The target is a bacterial DUF494 domain-containing protein.

Target sequence: MDDANDPHLAMRATVDLLDEVLDVAGLENDAGAQAALAMAFCDRLGDRLDADQRAAVDAARCYWSQQDRTGRHRWHAVYASRLVQQRHVLSPVDRLVWGSLVDNTGLTGYMGEYLVLEALDAGLGLDDVEAVLCGSVPGFAAARVQKPC

Starting minibinder sequence: SERLKRYAEELYENAVEYFEETVEDPELLEDIKELLKDILDDIAGGRPLEIRKYSERFLKISRKSPEAAHFILLVLEMVLEEYKAQ

Every structure and binding effect described here is computed, not measured.

The first mutant, I51V+E77I in the binder, is predicted to diminish binding relative to the start. Originally, I51 in helix 3 rests against target L107 and Y110, while E77 in helix 4 forms a salt bridge with target R72 and a hydrogen bond with H76. Isoleucine can make neither bond, but the mutant has no reliable modelled placement, and either mutation could be responsible.

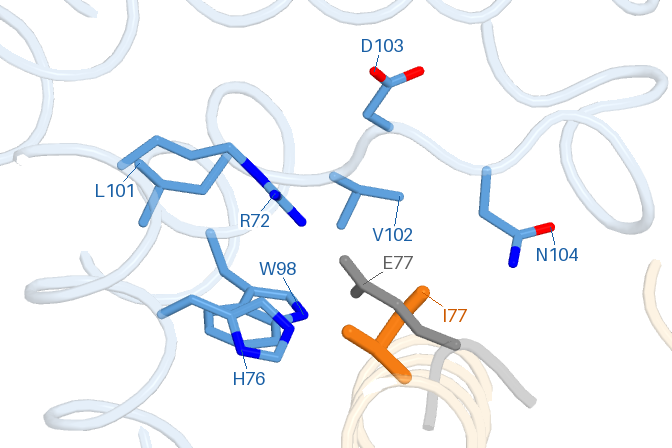
Binder mutation E77I, with the old side chain gray, the new one orange, and target residues including R72, H76 and V102 blue. In every panel, a dashed line is a polar contact in that particular model; the text counts only contacts that most of the models share.

L49S+H70I is predicted to be tolerated, with no real change. Binder L49 only grazed target G106, so serine has little to lose. In helix 4, I70 gives up histidine's hydrogen bonds but still lies against target R95, W98 and Y114, suggesting that filling this space matters more than those bonds.

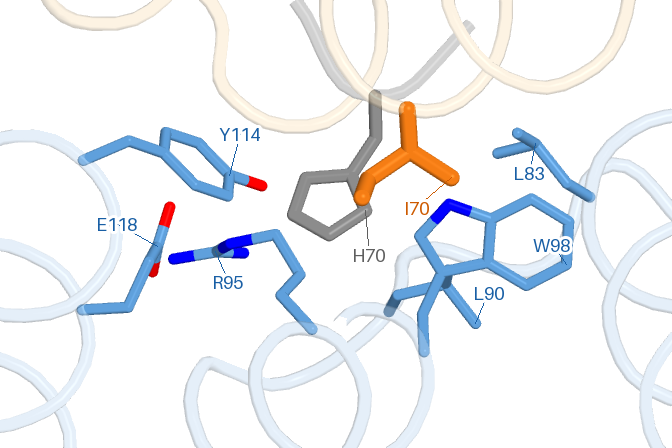
H70I near target R95, W98 and Y114.

E77S+K84Y comes out level in the prediction, so the start remains the current lead. Binder S77 loses the salt bridge to target R72 but keeps the hydrogen bond to H76, and binder position 84 stays peripheral. That salt bridge appears dispensable.

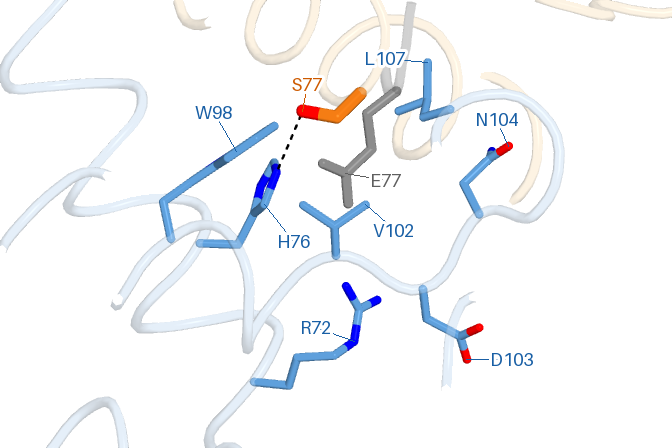
E77S beside target R72 and H76.

With L73K, the modelled interaction gets weaker. Binder L73, in helix 4, nestles among target W98, L107, M111 and Y114. The mutant cannot be placed with confidence, but burying a charge among these hydrophobic side chains is a likely cost.

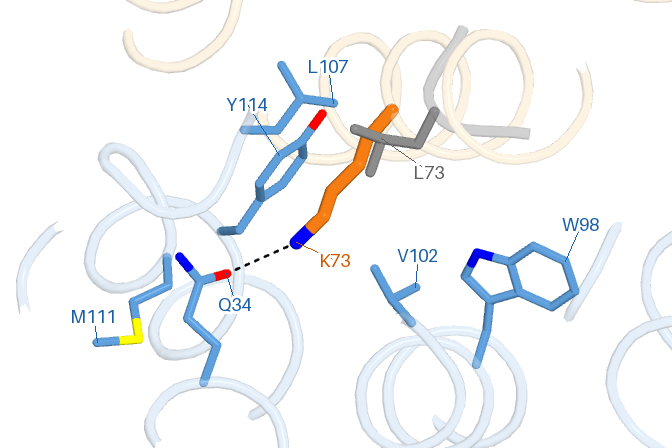
L73K among target W98, L107, M111 and Y114.

L74E+E77R underperforms in silico. Binder L74 covered target L83 and W98, a poor setting for a carboxylate, and arginine at binder position 77 could repel target R72. Both explanations are inferences, since no dependable complex emerges.

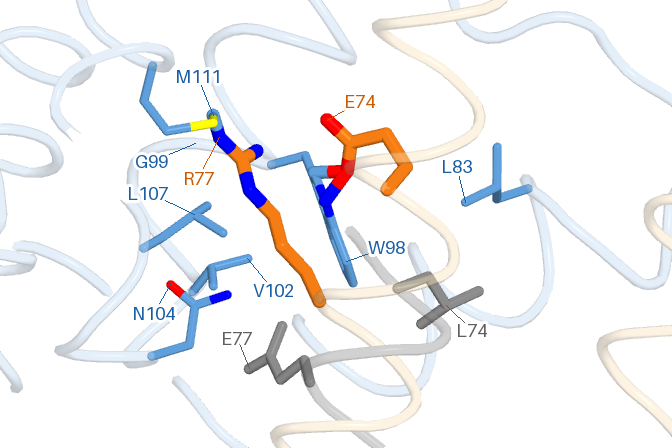
L74E+E77R with target L83, W98 and V102.

S55K is predicted to boost binding greatly and becomes the current lead. In helix 3, serine sat against target Y110, whereas lysine only brushes G109 and Y110; binder L73 also gains contact with that tyrosine. These small shifts do not explain so large a gain, though attraction to nearby target D19 may contribute.

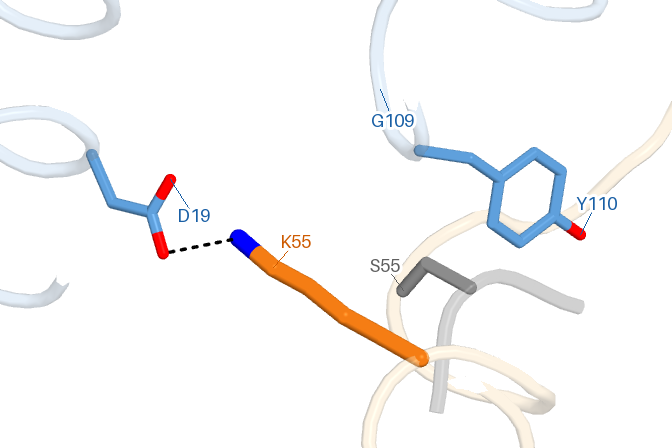
S55K near target D19, G109 and Y110.

Added to this lead, L73K+K84S comes out far behind in the prediction. It removes the leucine touching target W98, Y110 and Y114, along with a lysine that hydrogen-bonds to the backbone of target D103. The new arrangement is uncertain. The earlier single mutant implicates L73K, although K84S may add to the loss.

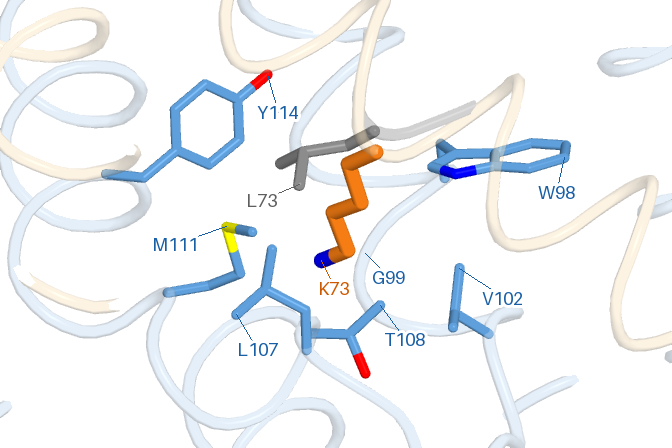
L73K with target W98, M111 and Y114.

E67Y+E81N is predicted to be damaging. Both sit in helix 4: Y67 keeps contact with target R95 and adds V89, while N81 trades a salt bridge with target R72 for a hydrogen bond with N104. Binder M78 also leaves target A80. Removing two acids near target arginines may outweigh the new contacts.

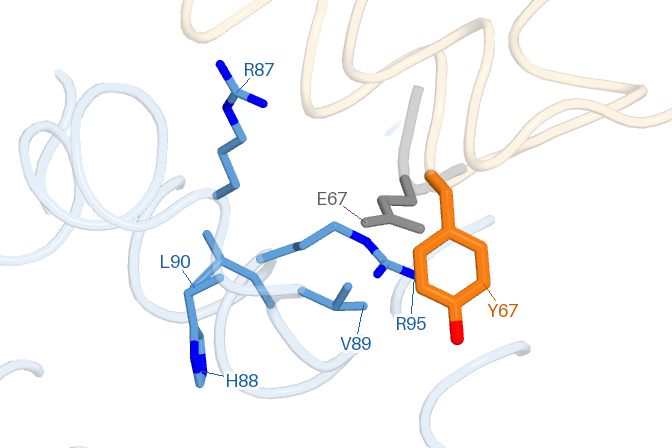
E67Y beside target V89 and R95.

The modelled interaction weakens with L59Y+E67W. In helix 3, Y59 meets target E113 just as leucine did, but binder W67 loses glutamate's contact with target R95 and finds no lasting partner. The larger rings seem to add bulk without a better fit.

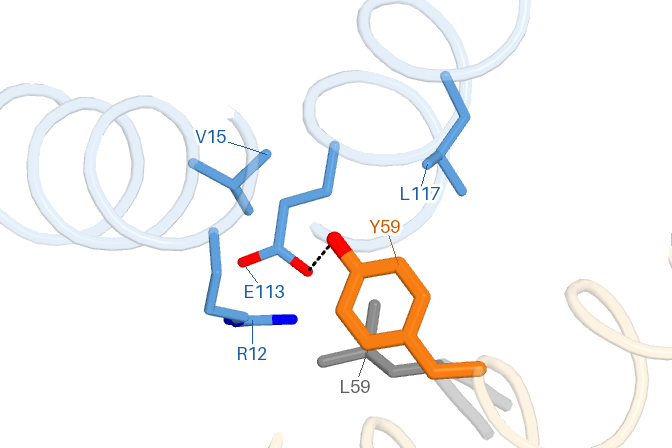
L59Y near target R12, E113 and L117.

L73Y is predicted to diminish binding. The tyrosine keeps contact with target W98 and Y114, exchanges Y110 for L107 and M111, and hydrogen-bonds to target Q34. An extra bond need not help: this hydrophobic site probably accommodates leucine better than a larger ring with a polar tip.

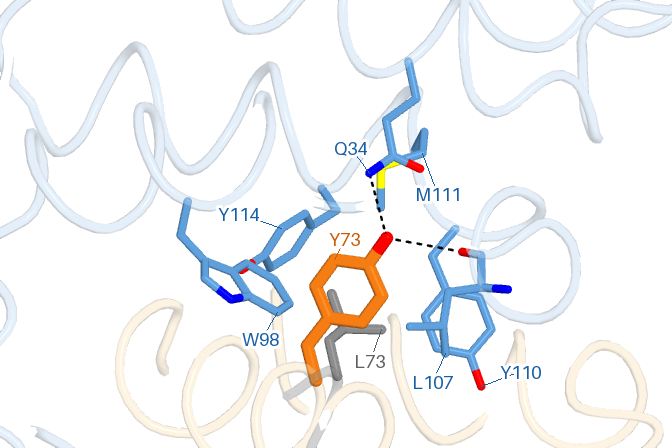
L73Y among target Q34, W98, M111 and Y114.

K55L+L76P comes out behind in the prediction. Binder L55 leans on target Y110, and P76 retains contact with target L107, so the contacts reveal little. Losing the lysine's charge could hurt, as could placing proline, which lacks a backbone amide hydrogen, within helix 4.

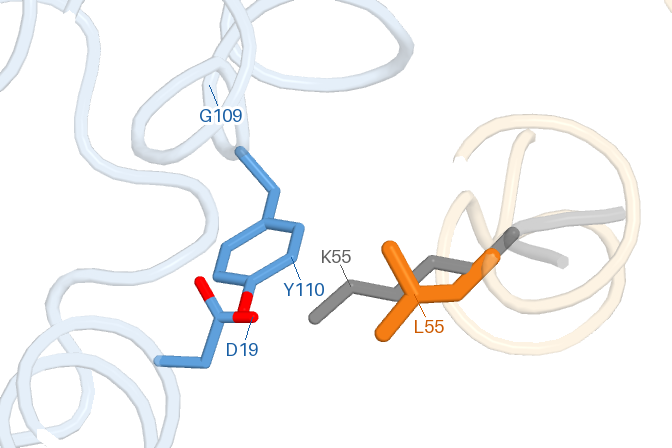
K55L beside target D19, G109 and Y110.

H70L+L73Y underperforms the current lead in silico. Binder L70 keeps most of histidine's neighbors, but Y73 leaves target W98, Y110 and Y114 for M111 and L107, bonding to the latter's backbone. The salt bridge from binder E21 to target R87 also disappears. L73Y was unfavorable alone, so H70L need not be at fault.

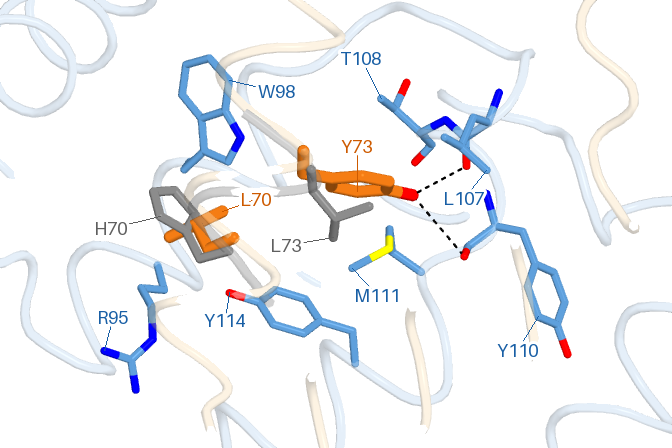
H70L+L73Y with target R95, W98, L107 and Y114.

F71Y is predicted to be advantageous and joins S55K in the current lead. Either ring at this helix 4 position lies against target L83. Elsewhere, binder P66 and M78 gain contacts with target E118 and V84, respectively, and the backbone of binder R52 bonds to target Y110. The benefit may therefore be indirect, since the added hydroxyl has no evident partner.

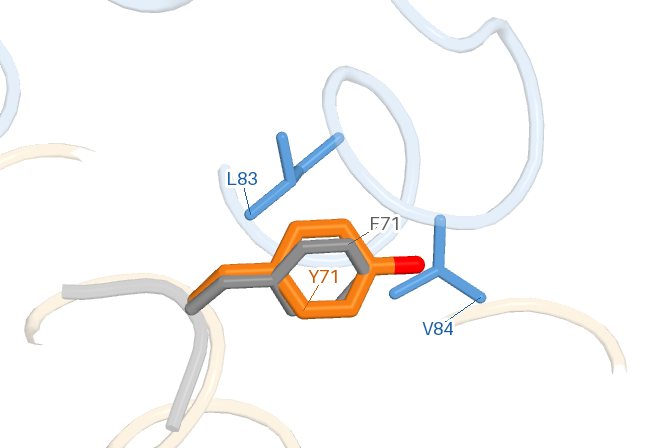
F71Y next to target L83 and V84.

With P66R+E77D, the modelled interaction gets stronger, and both mutations are carried forward. Early in helix 4, proline touched only target E118; arginine extends along Y114, L117 and E118 and forms a salt bridge with D121. The shorter binder D77 loses the bridge to target R72 but still bonds to H76. Arginine's reach into an acidic patch is a plausible cause, though neither mutation is tested alone.

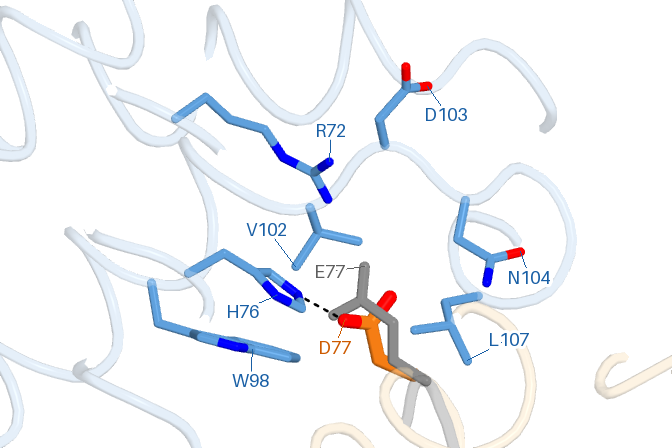
E77D near target R72, H76, W98 and L107.

I51R+H70R is predicted to be severely damaging. Binder position 51 abandons target L107 and Y110 for E28. Binder R70 gains salt bridges to target E118 and D121, but loses W98 and brings its charge close to target R95. The new ion pairs apparently cannot repay the lost hydrophobic contacts and added repulsion.

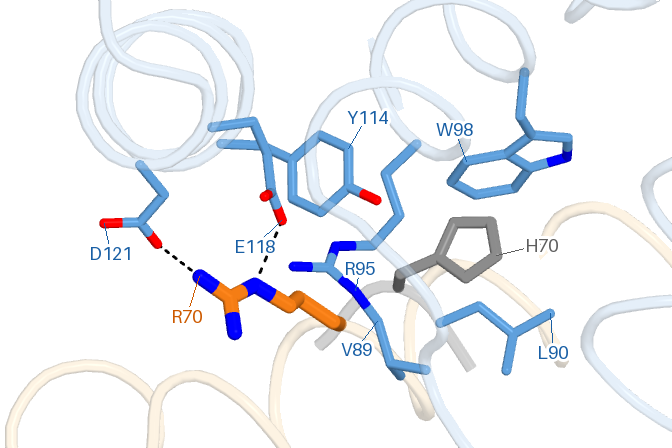
H70R among target R95, W98, E118 and D121.

I51F+L74V comes out ahead in the prediction and becomes the current lead. Binder F51 keeps target L107 but loses Y110, while V74 touches target A80, L83 and W98 as leucine did. Nearby contacts are both gained and lost, leaving no clear explanation for the improvement.

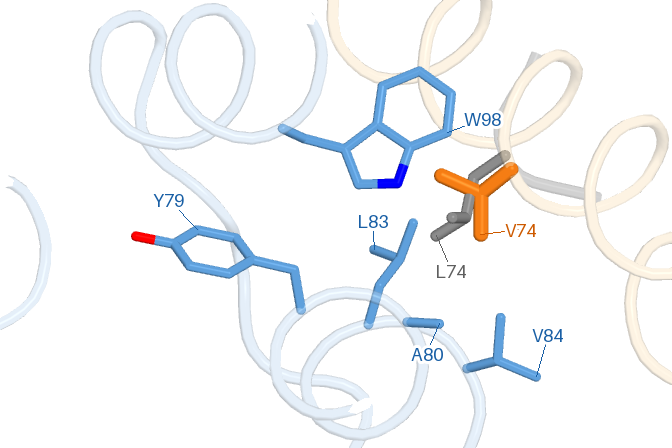
L74V facing target A80, L83 and W98.

F51I+L76A outperforms that lead in silico, and both mutations are kept. The restored isoleucine contacts target G106 and L107, and its backbone hydrogen-bonds to target Y110. Binder A76 still reaches target L107, and binder R52 gains hydrogen bonds to target T105. A smaller residue at 76 may let this region settle more snugly, but its effect is not isolated.

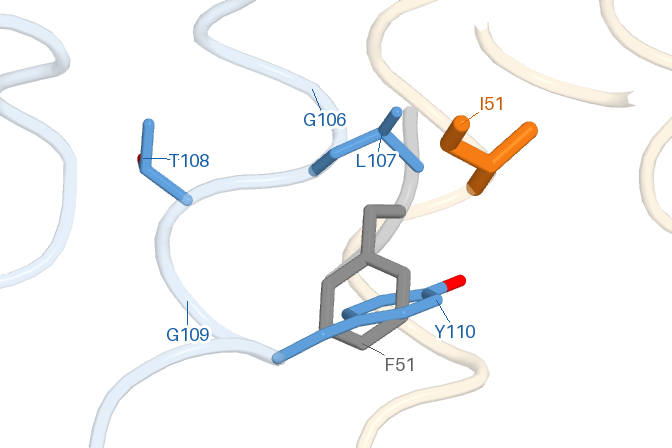
F51I beside target G106, L107 and Y110.

N14E leaves predicted binding about the same and is not adopted. In helix 1, asparagine hydrogen-bonded to target R87, whereas glutamate only skims V84 and R87; binder Y18 also loses touch with that arginine. These contacts may count for little, or charge attraction may offset their loss.

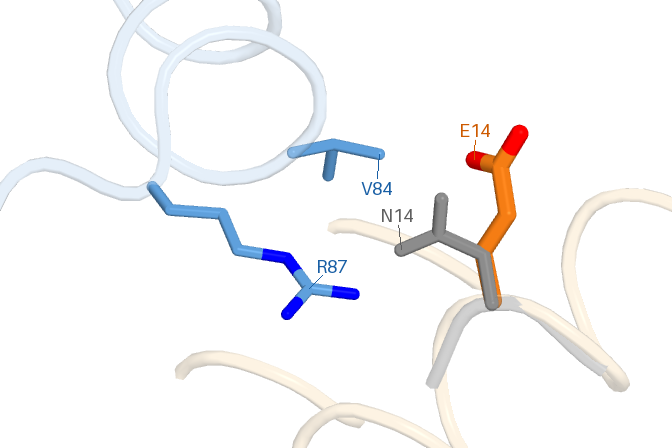
N14E near target V84 and R87.

The best design overall is S55K+P66R+F71Y+L74V+L76A+E77D, which comes out far ahead of the start in the prediction and has a confidently modelled interface.

Its sequence: SERLKRYAEELYENAVEYFEETVEDPELLEDIKELLKDILDDIAGGRPLEIRKYKERFLKISRKSREAAHYILVVADMVLEEYKAQ

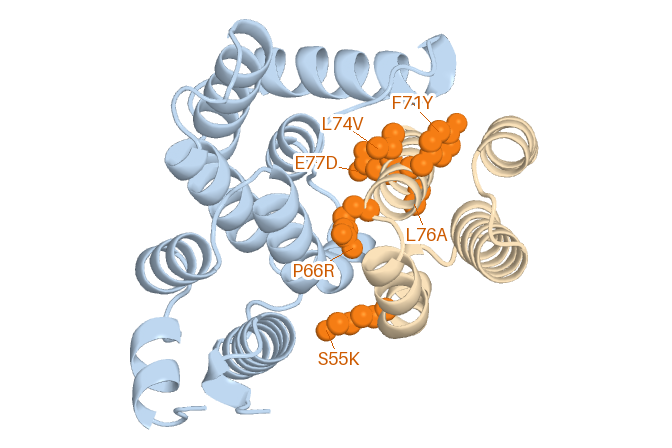
The whole final complex, with the target pale blue, the binder pale orange, and side chains that differ from the start as orange spheres.

Against this target, the predictions favor a binder whose helix 4 covers the hydrophobic surface around target L83, W98, L107 and Y114. On the binder, that means leucine at 73, compact nonpolar residues such as valine at 74 and alanine at 76, and tyrosine over phenylalanine at 71. Position 70 accepts histidine or, apparently, isoleucine. Helix 3 extends the cover with a hydrophobic residue at 51 against target L107.

Around this center, the models favor complementary polar groups. Lysine at binder position 55 gives the largest predicted gain and, in the final complex, forms salt bridges with target D19 and E28. Binder R66 pairs with target D121, binder E81 with target R72, and binder position 77 suits a side chain that can hydrogen-bond to target H76. The predictions argue against lysine or tyrosine at binder position 73. Less firmly, because the evidence comes from paired mutations, they also disfavor arginine at 51, 70 or 77, glutamate at 74, large aromatics at 67 and proline at 76.